# Editing a nanobody against GrlR

A glutamate lies among the strands that form one face of GrlR, offering a charged side chain and a backbone able to make hydrogen bonds. Around it are small serines, threonines and alanines, with an arginine nearby. Our target is this protein, a negative regulator of type III secretion from Nitrobacteraceae, or possibly one domain of it.

Target sequence: MLQNGLYSIAFNAGLGGSGGAGVVVLCDGVLLGGDSSLLYKGAYSQRDGKFEATVRTSRHANEIPSLFGLDEATLSFAGTIIRGDARGFGASPQVPDIRLEVHLKFRAPI

Starting nanobody: DVQLVESGGGLVQPGGSLRLSCAASESTVGDYMMAWYRQGPGEQRELVAVIFIDGNTKYADSVKGRFTISRDNAKNMVYLLMSNLRPEDTAVYYCNRGSDGPWGQGTQVTVSS

Predicted structure:
Amino acid sequence: MLQNGLYSIAFNAGLGGSGGAGVVVLCDGVLLGGDSSLLYKGAYSQRDGKFEATVRTSRHANEIPSLFGLDEATLSFAGTIIRGDARGFGASPQVPDIRLEVHLKFRAPI
Amino acid sequence: DVQLVESGGGLVQPGGSLRLSCAASESTVGDYMMAWYRQGPGEQRELVAVIFIDGNTKYADSVKGRFTISRDNAKNMVYLLMSNLRPEDTAVYYCNRGSDGPWGQGTQVTVSS
Repeated sequence: MLQNGLYSIAFNAGLGGSGGAGVVVLCDGVLLGGDSSLLYKGAYSQRDGKFEATVRTSRHANEIPSLFGLDEATLSFAGTIIRGDARGFGASPQVPDIRLEVHLKFRAPI
Repeated sequence: DVQLVESGGGLVQPGGSLRLSCAASESTVGDYMMAWYRQGPGEQRELVAVIFIDGNTKYADSVKGRFTISRDNAKNMVYLLMSNLRPEDTAVYYCNRGSDGPWGQGTQVTVSS
């Protein structure tokens, strides 16, 4: 089960090794976080060892390339909870040919 | 895989209401999050509403208080009830399983005086 807290995230945009890292806080269905170029704001839910999320990204740093090259994007994620961590896959209607692999690792409680 | 077919769009005056429907070919509506997206003229496709597998819902800020997503697992249907429609709600509306899988043709909603 995903407890309320701080998570590190690692993500990979498929073949070729494109990826990145960021942080998120999960709290009672709310997801907030970011990486070096993007802010994340969204929602998540969990049931029966699965998690789902929708996340809106927006750019906060113009000098740093974003994963999709977009100023804003909406992503949907689904995956499996493993001993308080999670891994899964996400996609965006703005870049339908890209599948994002994501790993969440619990770091600290709130 | 599942096929999703949108319907219920049309031309409506500002302040009006419409209910969009999304018919699923298989029992998938209760097993995954389901979402409505829209794409206006010259705009990117944006998330409008989502219903998660636990039944919780979330909405884009632009539609909060005006739109309601719901589902009927027995009928394999997802709905979007749109109230107090505005010209900026004009778009093609799509349902999808969290943007996973193929997109359908969508259903056109036009809000014009």

The structures are computed, and every effect on binding is a judgment from how a prediction rates the interface, not a measurement. Numbering runs sequentially along each chain rather than by an antibody scheme.

In the starting model, the binder's CDR2 loop lies across target Ala43, Ser45, Arg47 and Glu52 through Thr54. CDR1 also meets target Glu52, while the framework reaches target Thr74, Ser76, Pro93 and Gln94. Each step edits the baseline, the best design so far. Residues belong to the binder unless marked as the target's.

## F52L and I53V

What happens when neighbouring CDR2 side chains both shrink? F52L with I53V scores below the baseline. Phe52 rests on target Ala43, Ser45, Glu52 and Ala53, while Ile53 lies against target Arg47 and Glu52, with backbone hydrogen bonds to both. The variant has no reliable pose. Lost packing may be responsible, but neither edit is tested alone.

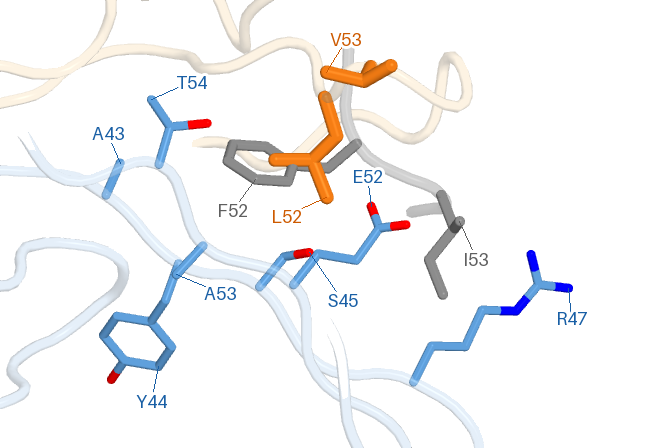
F52L and I53V near target Ser45, Arg47 and Glu52, with old side chains gray, new ones orange and target residues blue. The close-ups each come from a single predicted structure, whose polar contacts are dashed; the discussion ignores those that don't recur across predictions.

## D54K

Can CDR2 take a charge reversal? D54K is a predicted loss. Asp54 hydrogen-bonds to target Ser45, whereas the lysine variant cannot be placed with confidence. Lysine is longer, cannot accept that bond, and may be repelled by nearby target Arg47.

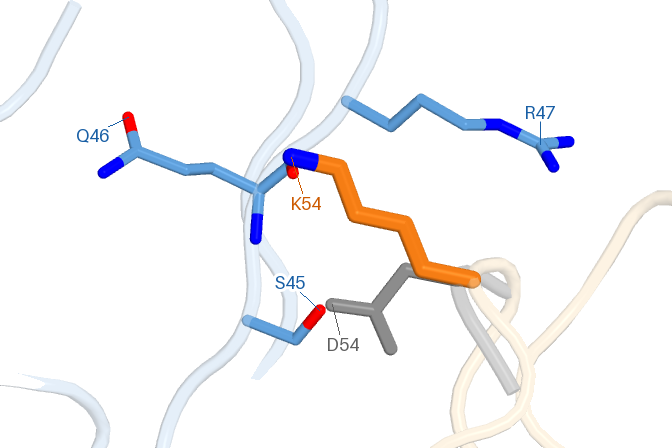
D54K, overlaid on the earlier pose, beside target Ser45, Gln46 and Arg47.

## Y32F

Does this CDR1 tyrosine need its hydroxyl? Y32F scores about level with the baseline and is not kept. Either ring only grazes target Glu52, so the hydroxyl seems to contribute little.

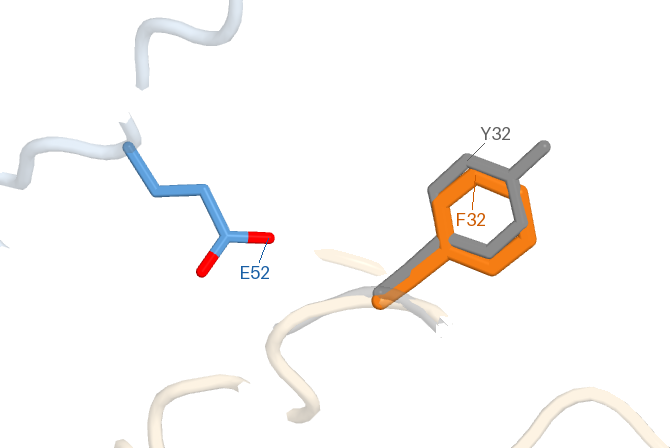
Y32F beside target Glu52.

## I53V and G98S

How does a shorter CDR2 side chain fare alongside a serine in CDR3? I53V with G98S scores below the baseline. Ile53 leans on target Arg47 and Glu52, and Gly98 just brushes target Ser76; the variant's pose is uncertain. Valine offers less packing surface and serine restricts the backbone, so either could matter.

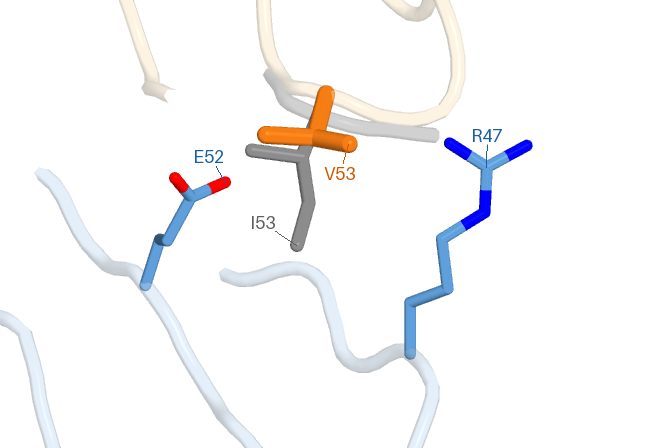
I53V beside target Arg47 and Glu52.

## G30K and I53T

What about adding charge to CDR1 and polarity to CDR2? G30K with I53T brings a predicted loss, and no dependable pose emerges. Lysine puts positive charge where Gly30 skims target Arg47, and threonine trims the hydrocarbon that Ile53 sets against target Arg47 and Glu52. Their effects cannot be separated.

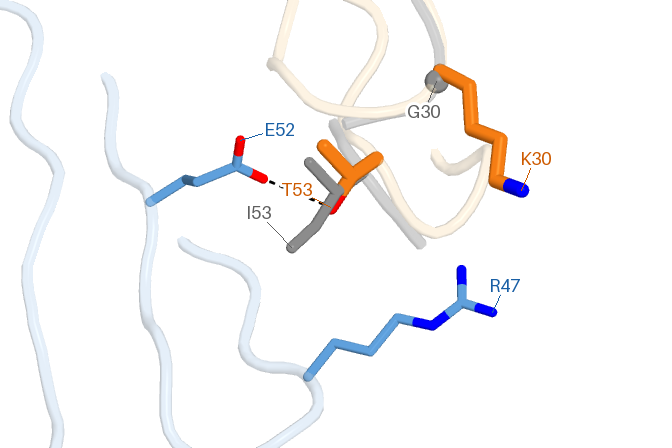
G30K and I53T near target Arg47 and Glu52.

## G30S and V50R

Is there room for serine in CDR1 and arginine at the start of CDR2? G30S with V50R falls below the baseline, without a trustworthy pose. Gly30 is marginal to target Arg47, but Val50 sits directly on target Thr54. A long, charged arginine may crowd that spot, though the serine could share responsibility.

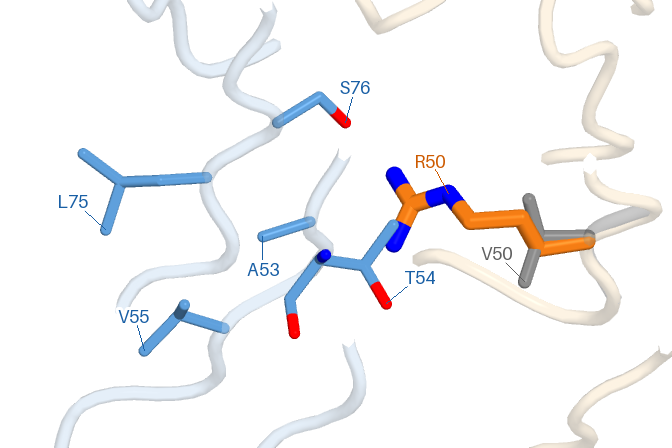
V50R, overlaid on the earlier pose, near target Ala53, Thr54 and Ser76.

## M33Y

Can a ring replace the CDR1 methionine? The prediction for M33Y is a loss. Met33 fits against target Glu52 and Ser76 and makes a backbone hydrogen bond with that glutamate. The tyrosine variant finds no convincing pose, perhaps because a rigid ring cannot follow methionine's path.

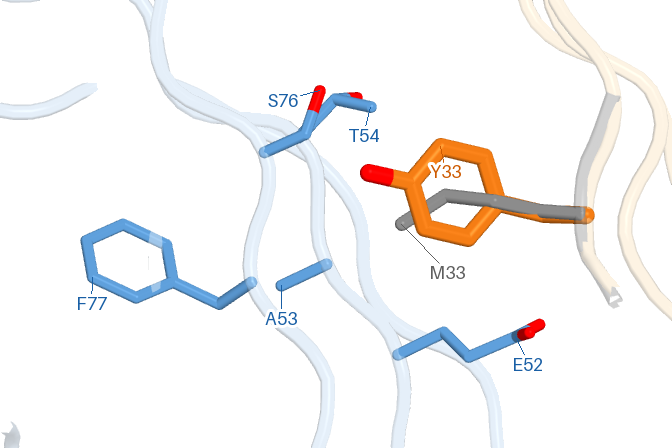
M33Y, overlaid on the earlier pose, near target Glu52, Thr54 and Ser76.

## G30L and S99Y

What do larger side chains in CDR1 and CDR3 do? G30L with S99Y scores above the baseline, and both edits carry forward. Ser99 only skirts target Ser76 and Ala91 through Pro93, whereas Tyr99 settles onto target Ser76, Phe77 and Ala78. Met33 also reaches target Thr54. Leu30 makes no lasting contact, which points toward the tyrosine without isolating its effect.

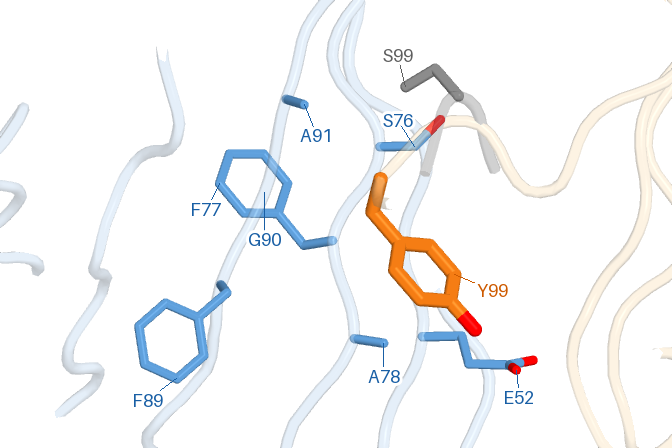
S99Y, with the old binder overlaid on the new pose, near target Ser76, Phe77 and Ala78.

## I53F

How does another aromatic residue sit in CDR2? I53F gives a predicted gain and joins the baseline. Phe53 keeps isoleucine's packing and backbone hydrogen bonds with target Arg47 and Glu52, and extends to target Ser45, Gln46, Lys50 and Phe51. Its broad ring probably suits this patch because even charged side chains offer hydrocarbon stems to lie against.

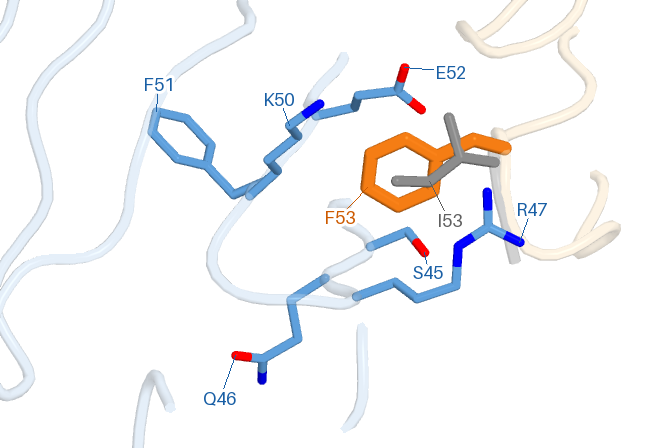
I53F among target Ser45, Arg47, Lys50, Phe51 and Glu52.

## D54E

Does length matter when the CDR2 charge stays negative? D54E scores below the baseline. Like aspartate, Glu54 hydrogen-bonds to target Ser45; it also packs there and bonds to the backbone of target Gln46. These added contacts do not explain the loss, though ordering a more flexible side chain may carry a cost.

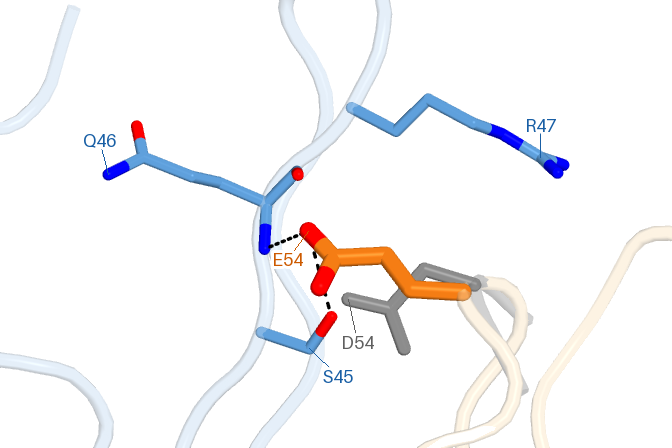
D54E beside target Ser45, Gln46 and Arg47.

## F53L

Can leucine stand in for the new CDR2 ring? F53L is a predicted loss. The ring's broad footprint shrinks to packing on target Arg47 and a backbone hydrogen bond with target Glu52. Phe52 also loses a contact the baseline has acquired with target Tyr44. Hydrophobicity alone appears insufficient here.

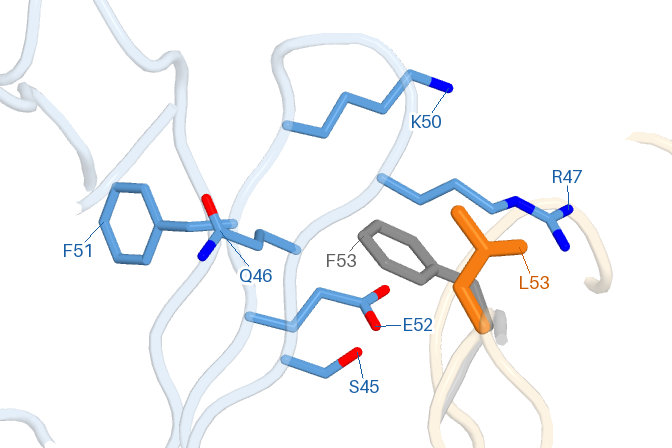
F53L among target Ser45, Arg47, Lys50, Phe51 and Glu52.

## M33L

What if the CDR1 methionine becomes a branched residue of similar size? M33L scores far below the baseline. Leu33 retains the packing and backbone hydrogen bond at target Glu52 but no longer reaches target Thr54 or Ser76. The drop comes despite a new backbone hydrogen bond between Arg97 and target Ser76, suggesting that methionine's slender reach matters.

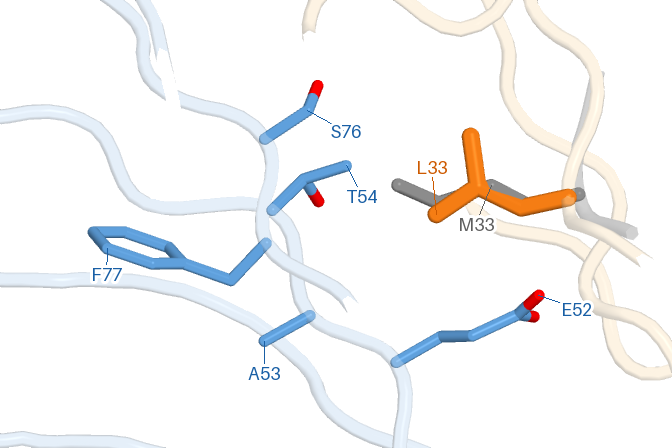
M33L near target Glu52, Thr54 and Ser76.

## M33V and F52V

Can valine serve in both CDR1 and CDR2? M33V with F52V produces a large predicted loss. Met33 spans target Glu52, Thr54 and Ser76, and Phe52 covers target Ala43 through Ser45, Glu52 and Ala53. The variant has no reliable placement. Both valines may be too short, but their shares are unknown.

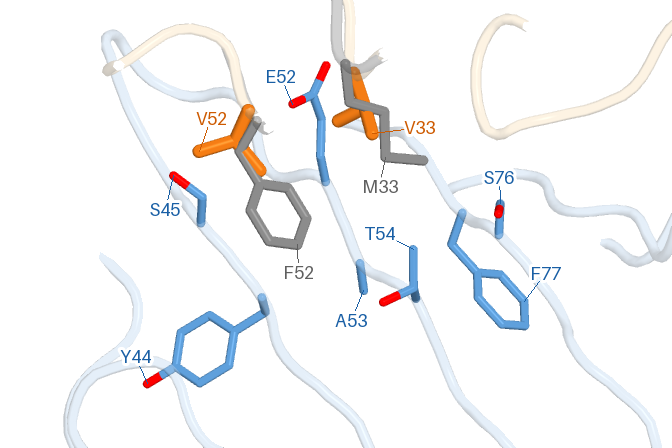
M33V and F52V, overlaid on the earlier pose, near target Ser45, Glu52 and Ser76.

## Y99K

How does a positive charge fare in CDR3? Y99K lands far below the baseline. Tyr99 at this point rests on target Ser76 and Ala78, while the lysine variant's pose is unresolved. A flexible, charged chain plausibly fits this uncharged patch less well than a ring.

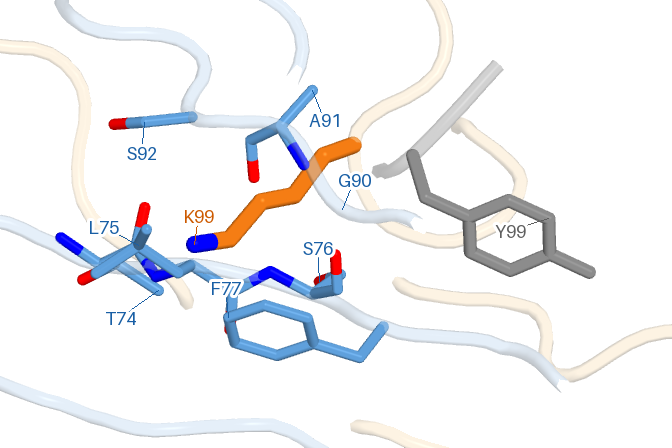
Y99K, overlaid on the earlier pose, near target Ser76, Phe77 and Ala91.

## D31E and Y32I

What follows from lengthening a CDR1 acid and removing the ring beside it? D31E with Y32I is a large predicted loss. Asp31's faint contact with target Arg47 disappears, and Ile32 grazes target Glu52 much as tyrosine does. Such small differences do not explain the result; altered loop shape is possible, from either edit.

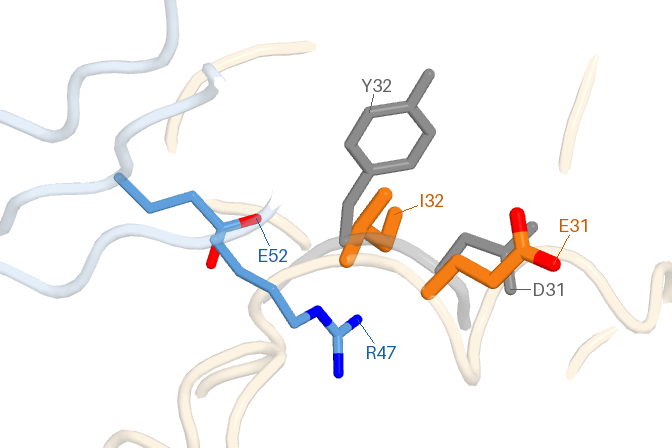
D31E and Y32I near target Arg47 and Glu52.

## F52M

Can a flexible chain do the work of this CDR2 ring? F52M scores far below the baseline. Met52 still touches target Tyr44, Ser45, Glu52 and Ala53 but gives up target Ala43. Meanwhile Met33, Leu47 and Val50 all lose target Thr54, so the ring may help seat the surrounding interface.

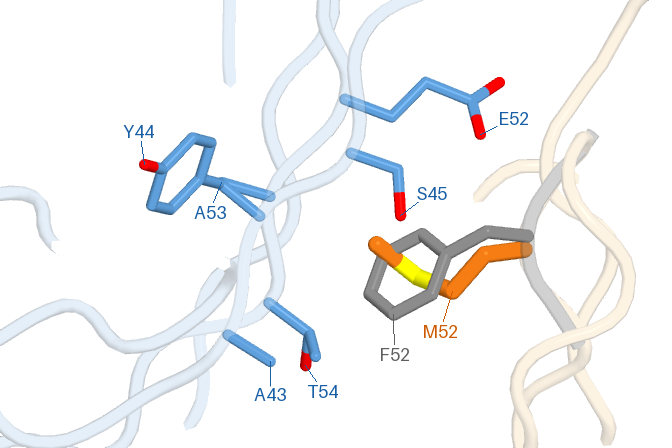
F52M near target Ala43, Ser45, Glu52 and Thr54.

## D100M

What happens when a CDR3 acid turns hydrophobic? For D100M, the predicted loss is large. Asp100 only brushes target Arg99, and methionine finds no steady partner. Phe52 gains target Thr54, but Met33 loses it, and Tyr37 loses its hydrogen bond to target Ser76. Charge attraction to the arginine may matter more than the light contact suggests.

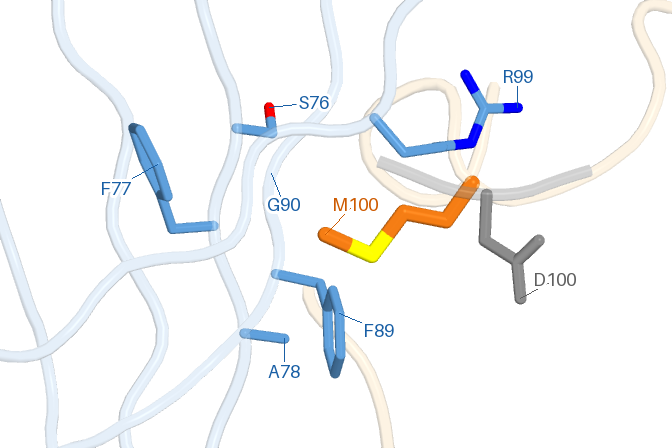
D100M near target Ser76, Phe89 and Arg99.

## Y99P

What does proline do in CDR3? Y99P scores far above the baseline and is kept. Pro99 packs on target Phe77 as well as the tyrosine's current partners, target Ser76 and Ala78. Target Thr54 trades contact with Met33 for Phe52, which leaves target Tyr44. These shifts are modest for so large a gain; proline may also hold the loop in a suitable shape.

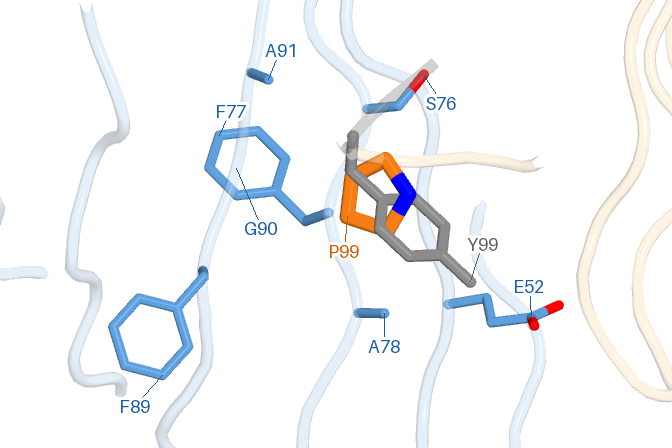
Y99P near target Ser76, Phe77 and Ala78.

## The resulting design

The best design carries G30L, I53F and S99P, the proline arriving by way of tyrosine. It scores far above the start, with a confidently predicted interface that includes a salt bridge from Asp100 to target Arg99 and packing of Trp103 on target Pro93.

Final sequence: DVQLVESGGGLVQPGGSLRLSCAASESTVLDYMMAWYRQGPGEQRELVAVIFFDGNTKYADSVKGRFTISRDNAKNMVYLLMSNLRPEDTAVYYCNRGPDGPWGQGTQVTVSS

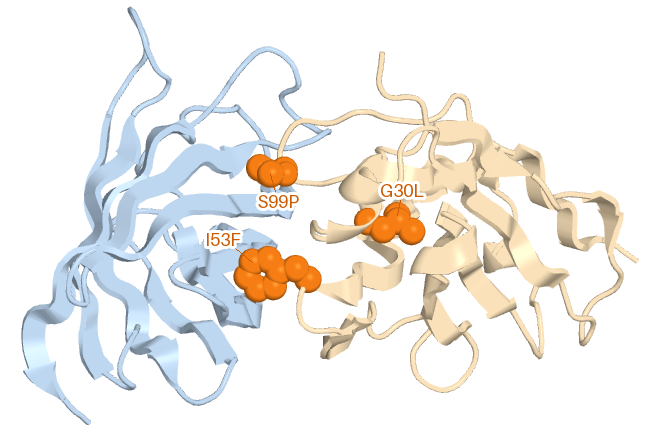
The whole complex, with the target pale blue, the binder pale orange and side chains that differ from the start as orange spheres.

## What this target wants

The predictions favor aromatic rings at binder positions 52 and 53, covering the target strands around Ser45, Arg47 and Glu52. They favor slender methionine at 33, bridging target Glu52 and Ser76, and proline at 99, against target Ser76 through Ala78. Aspartate is preferred at 54, for target Ser45, and at 100, for target Arg99.

Val50 and the framework residues Tyr37, Gln44, Arg45 and Leu47 supply further modelled contacts, although none is edited alone. Position 32 tolerates either tyrosine or phenylalanine, and the value of Leu30 remains unresolved.

The predictions argue against smaller, nonaromatic residues at 52 and 53, a ring or branching at 33, lysine at 54 or 99, glutamate at 54 and methionine at 100. Even conservative edits can bring a predicted loss, so shape deserves as much attention as chemical class.